Antibody substitutions against an Omp19 domain protein

The target is an alkaline proteinase inhibitor/outer membrane lipoprotein Omp19 domain-containing protein.

Target sequence: MKTRILLSALLGLSFALPLNASAEPASPEETTAFIGTWSIAWPDESGVIVNVPDATCDAPAVIERIDEETIHVATPGGDMGNWDVRSFDGRFPWWREDGQSLVSEWKGEDAFLLAGKDRTGIMSDWDNAKQWTRCPADETESQQD

Starting antibody Fv, with heavy and light chains each numbered sequentially: VH: QVQLQESGPGLVKPSETLSLTCTVSGFLVSSASWHWVRQAPGKGLEWLGVIDELGTTSYNTPFTSRLTISVDTSKNQFSLKLSSVTAADTAVYYCARDDDSYFDHWGQGTLVTVSS VL: EIVLTQSPDFQSVTPKEKVTITCRASQSVTDKLHWYQQKPDQSPKLLIKHISELASGIPSRFSGSGSGTDFTLTINSLEAEDAATYYCQQTIKGRTTFGQGTKLEIK

Modelled complex:
Amino acid sequence: MKTRILLSALLGLSFALPLNASAEPASPEETTAFIGTWSIAWPDESGVIVNVPDATCDAPAVIERIDEETIHVATPGGDMGNWDVRSFDGRFPWWREDGQSLVSEWKGEDAFLLAGKDRTGIMSDWDNAKQWTRCPADETESQQD
Amino acid sequence: QVQLQESGPGLVKPSETLSLTCTVSGFLVSSASWHWVRQAPGKGLEWLGVIDELGTTSYNTPFTSRLTISVDTSKNQFSLKLSSVTAADTAVYYCARDDDSYFDHWGQGTLVTVSS
Amino acid sequence: EIVLTQSPDFQSVTPKEKVTITCRASQSVTDKLHWYQQKPDQSPKLLIKHISELASGIPSRFSGSGSGTDFTLTINSLEAEDAATYYCQQTIKGRTTFGQGTKLEIK
Repeated sequence: MKTRILLSALLGLSFALPLNASAEPASPEETTAFIGTWSIAWPDESGVIVNVPDATCDAPAVIERIDEETIHVATPGGDMGNWDVRSFDGRFPWWREDGQSLVSEWKGEDAFLLAGKDRTGIMSDWDNAKQWTRCPADETESQQD
Repeated sequence: QVQLQESGPGLVKPSETLSLTCTVSGFLVSSASWHWVRQAPGKGLEWLGVIDELGTTSYNTPFTSRLTISVDTSKNQFSLKLSSVTAADTAVYYCARDDDSYFDHWGQGTLVTVSS
Repeated sequence: EIVLTQSPDFQSVTPKEKVTITCRASQSVTDKLHWYQQKPDQSPKLLIKHISELASGIPSRFSGSGSGTDFTLTINSLEAEDAATYYCQQTIKGRTTFGQGTKLEIK
């Protein structure tokens, strides 16, 4: 992450443009897919995502819509702010105003992997991606709304 | 220049909740992963858990039922709560920043004693 | 859980000697193996990151090597200020464990 700003300054040659600079906004439908409540699992030490989720469906992560392409993310650990959802090459980067970025990759309709940058600061670190899994609808929750 | 500072009560009674805060300056708490590590007197380093840039957590197995780590982005702080403490939880508690997996910045540590 | 076992637990050494500390992992930790120095009443200090990369400000007498499950910290010419406890750490998949520590004392 520390070298991302410097790499942007070095891109006078144009063929290594930042991914988020060339990505289109996600469609309203693509952004809607993230809305809901989610459990989150970290990969275990063996490299297989089999850990008990840290956010559970009793205390889930919550993604809400702000705008057609913007989501708000809150997890049990805290309020993590607003993220612009982009679309690029079958994946969906999330970009925050302070320059932080993550990349999501869907695993069917009800799960996605979310990855930060690797140690080069250029590529996504899929080996350490966390899996977000959609919580089943809770009749008590939905009835009260 | 990144700095981390632990704060909280130095004495906690058995069965109560130990609560510590790490105040981060020179860096946004929402832009890295943050760890708690403790060290009982005369013993080695024991990792407690981590909170990432989206507030998701992972805890060392013995602590999963008692430990909560959270972040407050408005105060640029992250916190630890350890419930149901005993004398075995007496230790120096450190907060640390994860930079490309290694811990490049540590707080100075704060001693918490669990005693009647 | 990945267990890191250091050897030796304790060593009394003479200044200017070469010191070798080993760290063995119960399974591969890739390049996610780091070393810390801790002096009495101080926070741990990063010495070596990713097996062999010296941290900023660390003297060149410190070096690291190894791969897979077997790793070594070397101090090529021990100085009195190197008396401390040394820890290896693995950080694969965002979680971590530390070795039990190796205490070095000066004879």

All structures and binding effects described here are computed, not measured.

Would heavy G55Q hurt the antibody's grip on the target? Yes, it is predicted to weaken binding. In CDR-H2, heavy G55 uses its backbone to hydrogen-bond with target T75 and the backbone of target G77. Glutamine keeps the T75 bond and touches target G78, but loses the G77 bond. Heavy L28, S30 and L54 also lose contacts, suggesting that a side chain here disturbs a close backbone fit. The starting design remains the baseline.

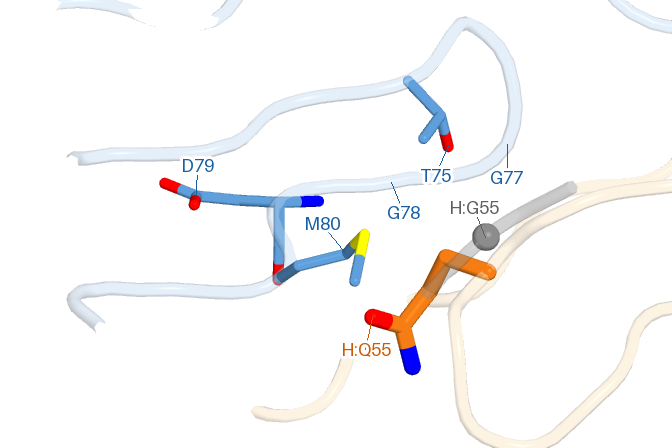
Heavy G55Q, with the old residue in gray, the new side chain in orange and target T75, G77, G78 and M80 in blue. Dashes in these pictures mark polar contacts in a single prediction; some don't hold up in repeat predictions, and the text doesn't count them.

Is binding better after heavy L54E, or not? It is not; the prediction is far worse. Leucine rests against target M80, W83 and L102 while its backbone bonds to target T75. The glutamate design cannot be placed reliably on the target, so its contacts are unknown. Burying a charge among those hydrophobic side chains is the likely problem.

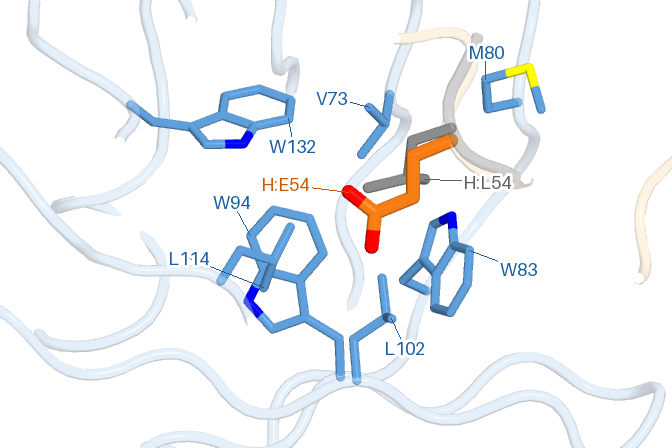
Heavy L54E, overlaid on the baseline pose, with target M80, W83, W94 and L102.

Is binding to the target enhanced by heavy S58M? Yes, modelled binding is enhanced. In CDR-H2, serine touches target W42, and the longer methionine keeps that contact while reaching target N51. Light R95 also gains a hydrogen bond to the backbone of target P43. A flexible, nonpolar side chain plausibly covers the tryptophan better. This design becomes the baseline.

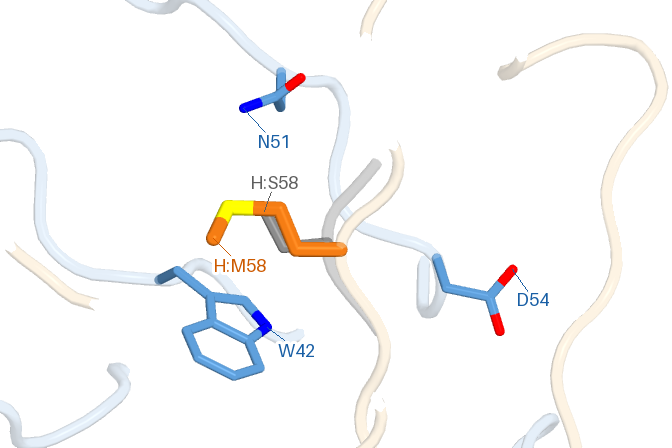
Heavy S58M with target W42, N51 and D54.

What is the expected binding outcome of light K93N? Probably diminished binding. This CDR-L3 lysine lies along target P43 and E45 and hydrogen-bonds to the backbone of target D127. Asparagine touches P43 and D44 and bonds to the D44 backbone instead. The shorter, neutral side chain seems unable to reach D127 and may suit these acidic loops less well. The baseline keeps lysine.

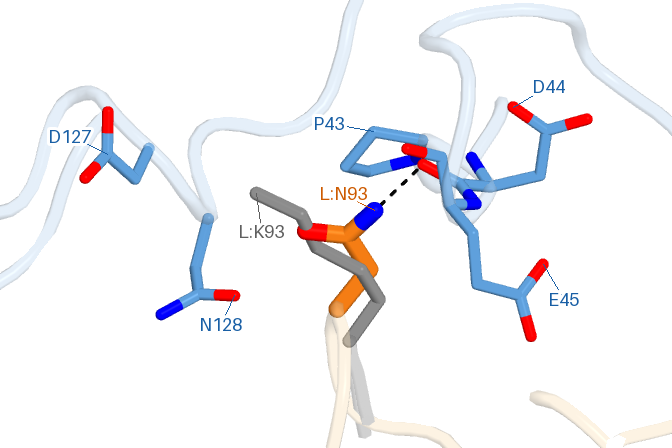
Light K93N with target P43, D44, E45 and D127.

True or false: heavy T56N together with light I92K strengthens binding. False; predicted binding gets weaker. Asparagine at heavy 56, in CDR-H2, touches target I40 and W42 just as threonine does. In CDR-L3, light I92 rests on target E45, whereas lysine finds no lasting partner. Light K93 also loses E45, and light R95 loses its bond to target P43. The visible losses are in the light chain, but the paired substitutions cannot be judged separately. Neither is kept.

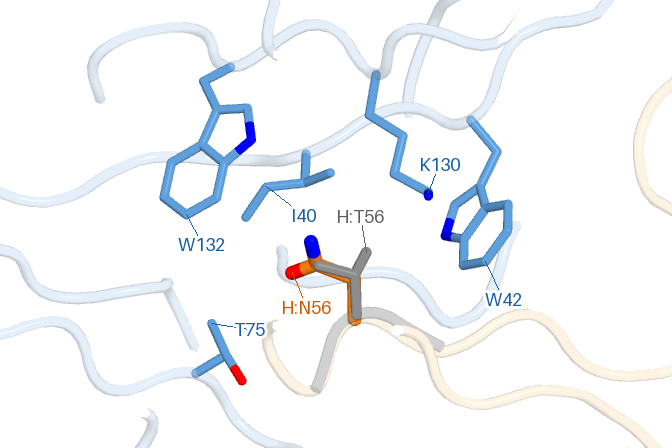
Heavy T56N with target I40, W42 and T75.

What does heavy T56M do to affinity for the target? It sharply reduces predicted affinity. Threonine sits against target I40 and W42. Methionine keeps I40 but leaves W42, extending toward target D54, A55, T75 and P76. Touching more residues is no guarantee of a better fit, and this position may have comfortable room only for a small side chain.

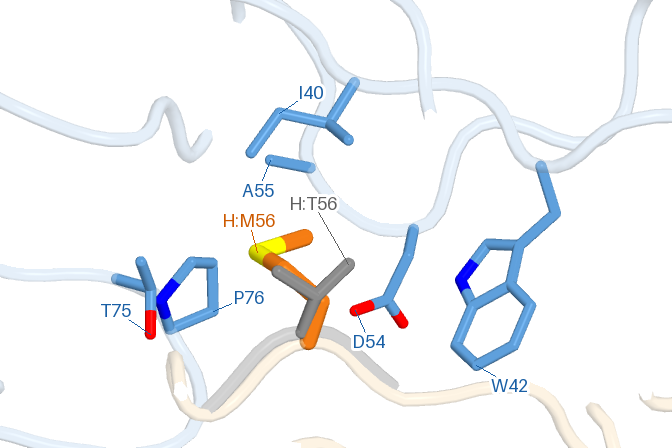
Heavy T56M with target I40, W42, D54, T75 and P76.

Would heavy T56F combined with light R95Q hurt the antibody's grip? Yes, it is expected to weaken binding greatly. In the baseline, heavy T56 meets target I40 and W42, and light R95, in CDR-L3, bonds to the backbone of target P43. The new design yields no trustworthy arrangement of the complex. Crowding by phenylalanine would agree with the methionine result, although losing the arginine could also matter. The baseline stands.

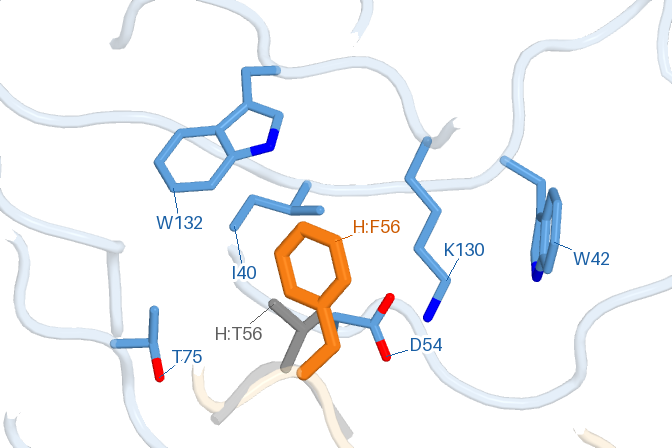
Heavy T56F with target I40, W42, T75 and K130.

Is binding better after heavy S31W, or not? Better, according to the prediction. This CDR-H1 serine only grazes target Q100. Tryptophan spreads across target D98, G99 and Q100 and hydrogen-bonds to D98, while light R95 gains a contact with target D44. The broad ring appears to use surface that serine leaves uncovered. Heavy S31W joins heavy S58M in the baseline.

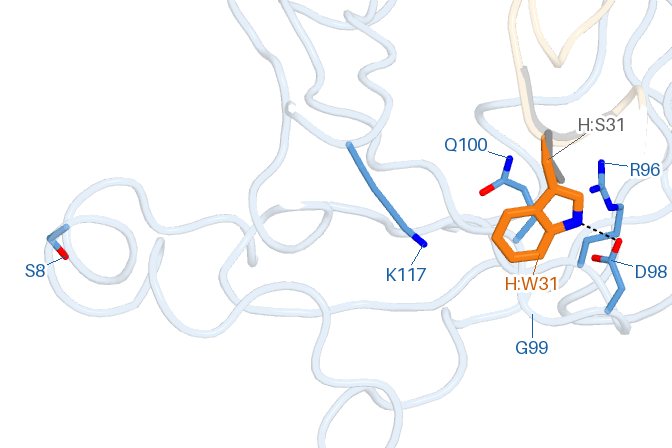
Heavy S31W with target D98, G99 and Q100.

Is binding enhanced by heavy S30T? No, computed binding is essentially unaltered. Heavy S30, in CDR-H1, bonds to target R96 through its side chain and to target R96 and Q100 through its backbone. Threonine retains all but the backbone bond to R96, so the shared hydroxyl probably does the same job. The baseline keeps serine.

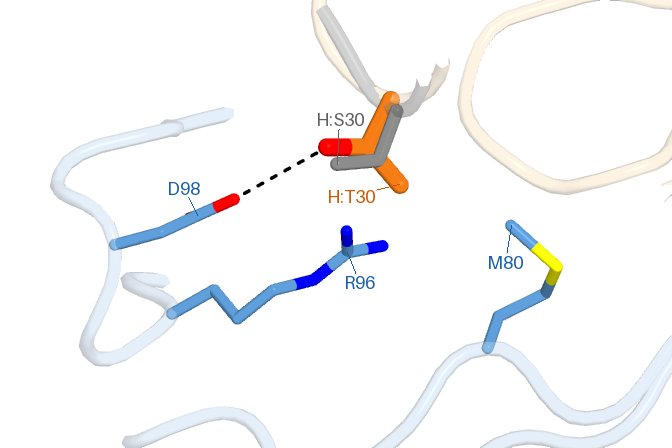
Heavy S30T with target M80, R96 and D98.

What is the expected outcome of heavy G55Q now that the baseline carries heavy W31 and M58? Probably much diminished binding. Glutamine touches target G77 and M80 but gives up glycine's backbone bonds to target T75 and G77. Heavy S30 loses its bonds to target R96, and heavy I51 parts from G77. New contacts from heavy L54, T56 and D100 evidently do not compensate. Seen in both backgrounds, the penalty suggests that this close approach depends on glycine, which stays.

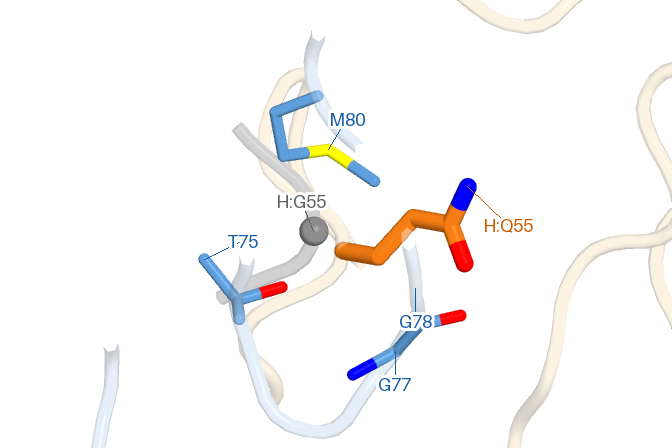
Heavy G55Q with target T75, G77, G78 and M80.

True or false: heavy T57K strengthens binding to the target. False; modelled binding gets weaker. Both residues bond to target W42 through the CDR-H2 backbone. Lysine adds a backbone bond to target D54 and lies against target D54, P76 and G77. Nearby, heavy M58 gains target V52, while heavy T56 loses W42. These contacts, mostly gains, do not readily explain the decline. Threonine is retained.

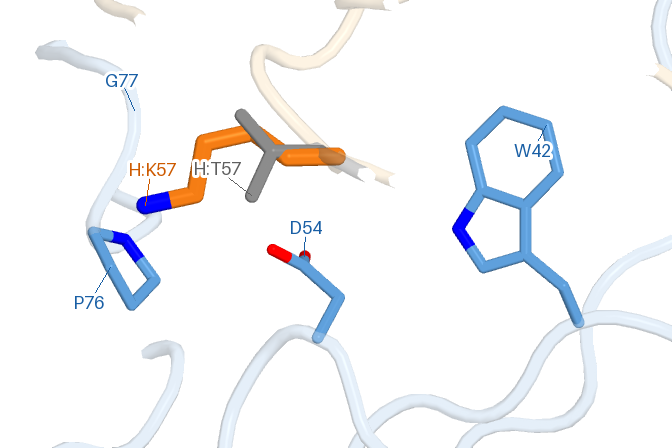
Heavy T57K with target W42, D54, P76 and G77.

What do heavy S30N and heavy D52Y together do to affinity? They reduce predicted affinity by a wide margin. In the baseline, heavy S30 bonds to target R96 and Q100, while heavy D52, in CDR-H2, touches target W42 and forms a salt bridge with target K130. The new complex is too uncertain for its contacts to be read. Tyrosine removes the charge needed for that bridge and adds bulk, a plausible cause, but asparagine may contribute too. Both are dropped.

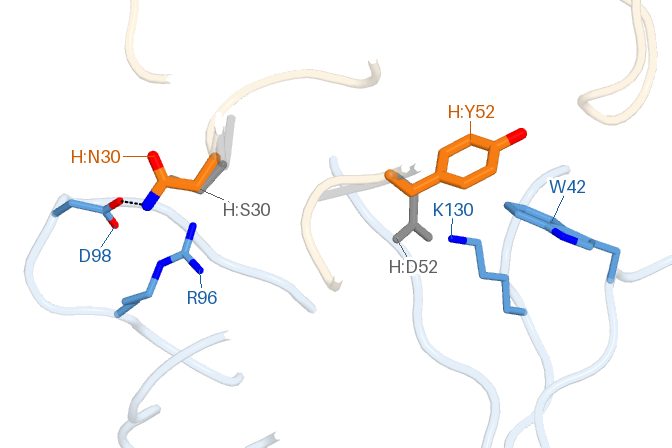
Heavy S30N and heavy D52Y with target W42, R96, D98 and K130.

Would light H50R hurt the antibody's grip? No, binding is predicted to hold steady. This CDR-L2 histidine scarcely reaches target R119. Arginine lies against it, bringing like charges together. The added contact and the repulsion may offset each other, and the baseline keeps histidine.

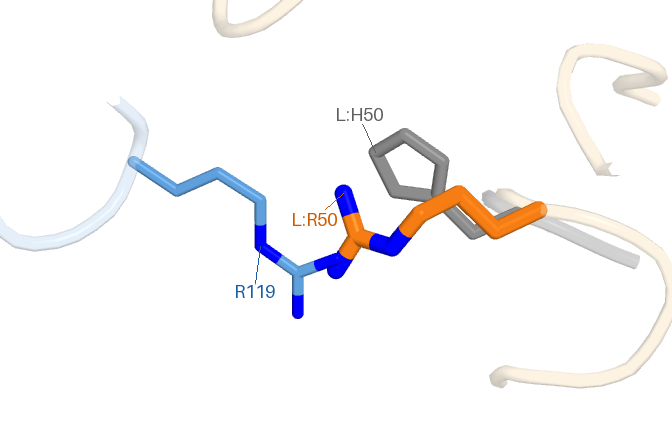
Light H50R with target R119.

Is binding better after heavy W31Y plus heavy I51Q, or not? It is not; computed binding is far worse. Tyrosine still touches target D98 and Q100 and bonds to the D98 backbone, but lacks tryptophan's contact with target G99. In CDR-H2, heavy I51 rests on target G77, which glutamine only brushes. Heavy T56 also loses target W42. Looser packing in either loop could be responsible, and neither substitution is carried forward.

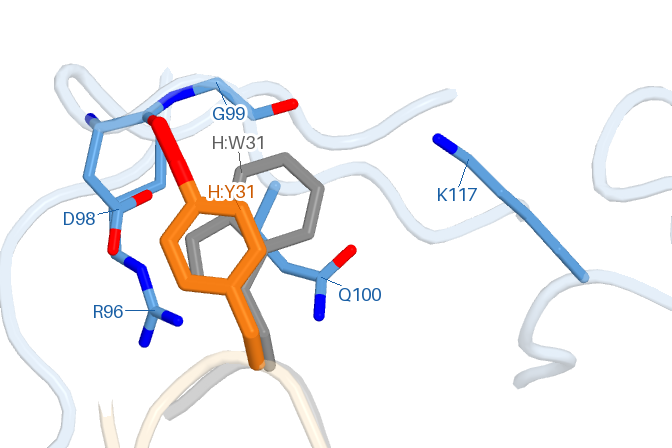
Heavy W31Y with target D98, G99 and Q100.

Is binding enhanced by light K93R? No, predicted binding is essentially unaltered. Arginine keeps lysine's contact with target P43 and its bond to the backbone of target D127, trading target D44 for E45, S46 and G47. Heavy T56 loses target W42 here too, with no evident net cost. Given the asparagine result, length and positive charge seem to be what light 93 needs. Lysine stays in the baseline.

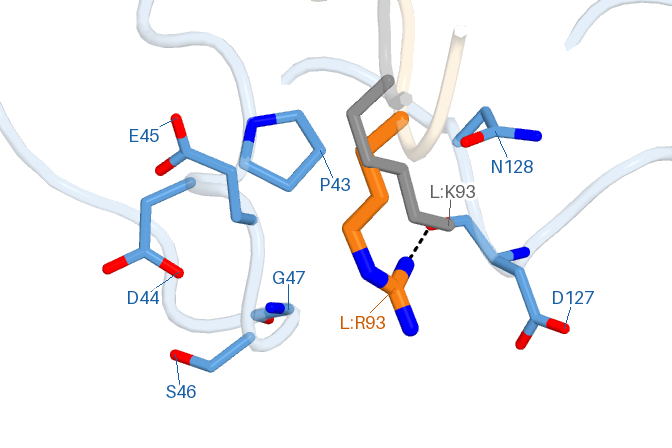
Light K93R with target P43, E45, S46, G47 and D127.

What is the expected binding outcome of heavy L54M with heavy T56S? Probably improved binding. Methionine keeps leucine's contacts with target M80, W83 and L102 and the backbone bond to target T75, and it also reaches target V73 and W94. Serine stays against target I40 and W42 and adds a hydrogen bond to W42. Fuller hydrophobic packing, the new bond or both may account for the gain. The pair enters the baseline.

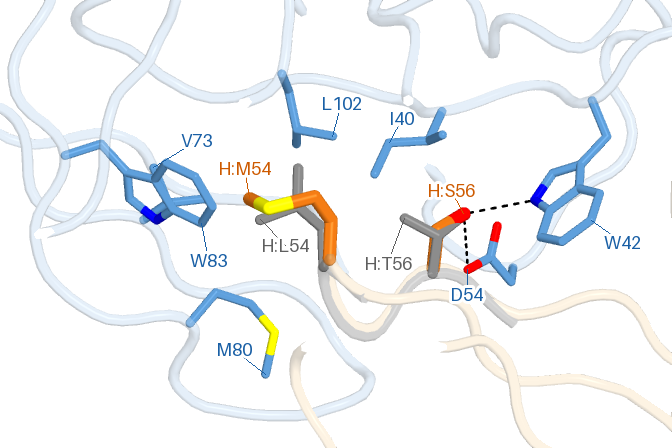
Heavy L54M and heavy T56S with target I40, W42, V73, M80, W83 and L102.

The best design carries heavy S31W, L54M, T56S and S58M with an unchanged light chain. Its interface is modelled with confidence, and it is predicted to bind far better than the starting antibody.

Final sequence: VH: QVQLQESGPGLVKPSETLSLTCTVSGFLVSWASWHWVRQAPGKGLEWLGVIDEMGSTMYNTPFTSRLTISVDTSKNQFSLKLSSVTAADTAVYYCARDDDSYFDHWGQGTLVTVSS VL: EIVLTQSPDFQSVTPKEKVTITCRASQSVTDKLHWYQQKPDQSPKLLIKHISELASGIPSRFSGSGSGTDFTLTINSLEAEDAATYYCQQTIKGRTTFGQGTKLEIK

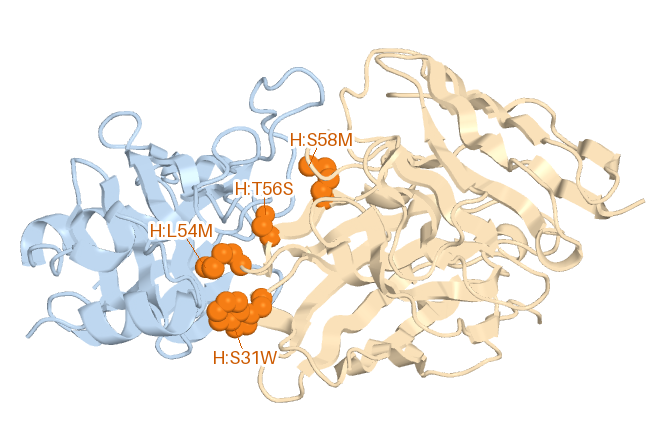
The whole final complex, with the target in pale blue, the antibody in pale orange and the substituted side chains as orange spheres.

The predictions favor an interface centered on CDR-H2. They call for a hydrophobic side chain at heavy 54 against target M80, W83 and L102, and glycine at heavy 55 for backbone bonds to target T75 and G77. Around target W42, they favor a small hydroxyl-bearing residue at heavy 56 and methionine at heavy 58. Heavy I51 and the salt-bridging heavy D52 look worth keeping, although each is changed only as part of a pair.

In CDR-H1, the predictions favor tryptophan at heavy 31 over target D98 to Q100, with serine or threonine at heavy 30. Light 93 does best as lysine or arginine reaching target D127, and the acidic heavy D100 and light E53 pair with target R119, though neither is varied. The predictions argue against a negative charge at heavy 54, glutamine at heavy 55, bulk at heavy 56, lysine at heavy 57 and a short, neutral side chain at light 93.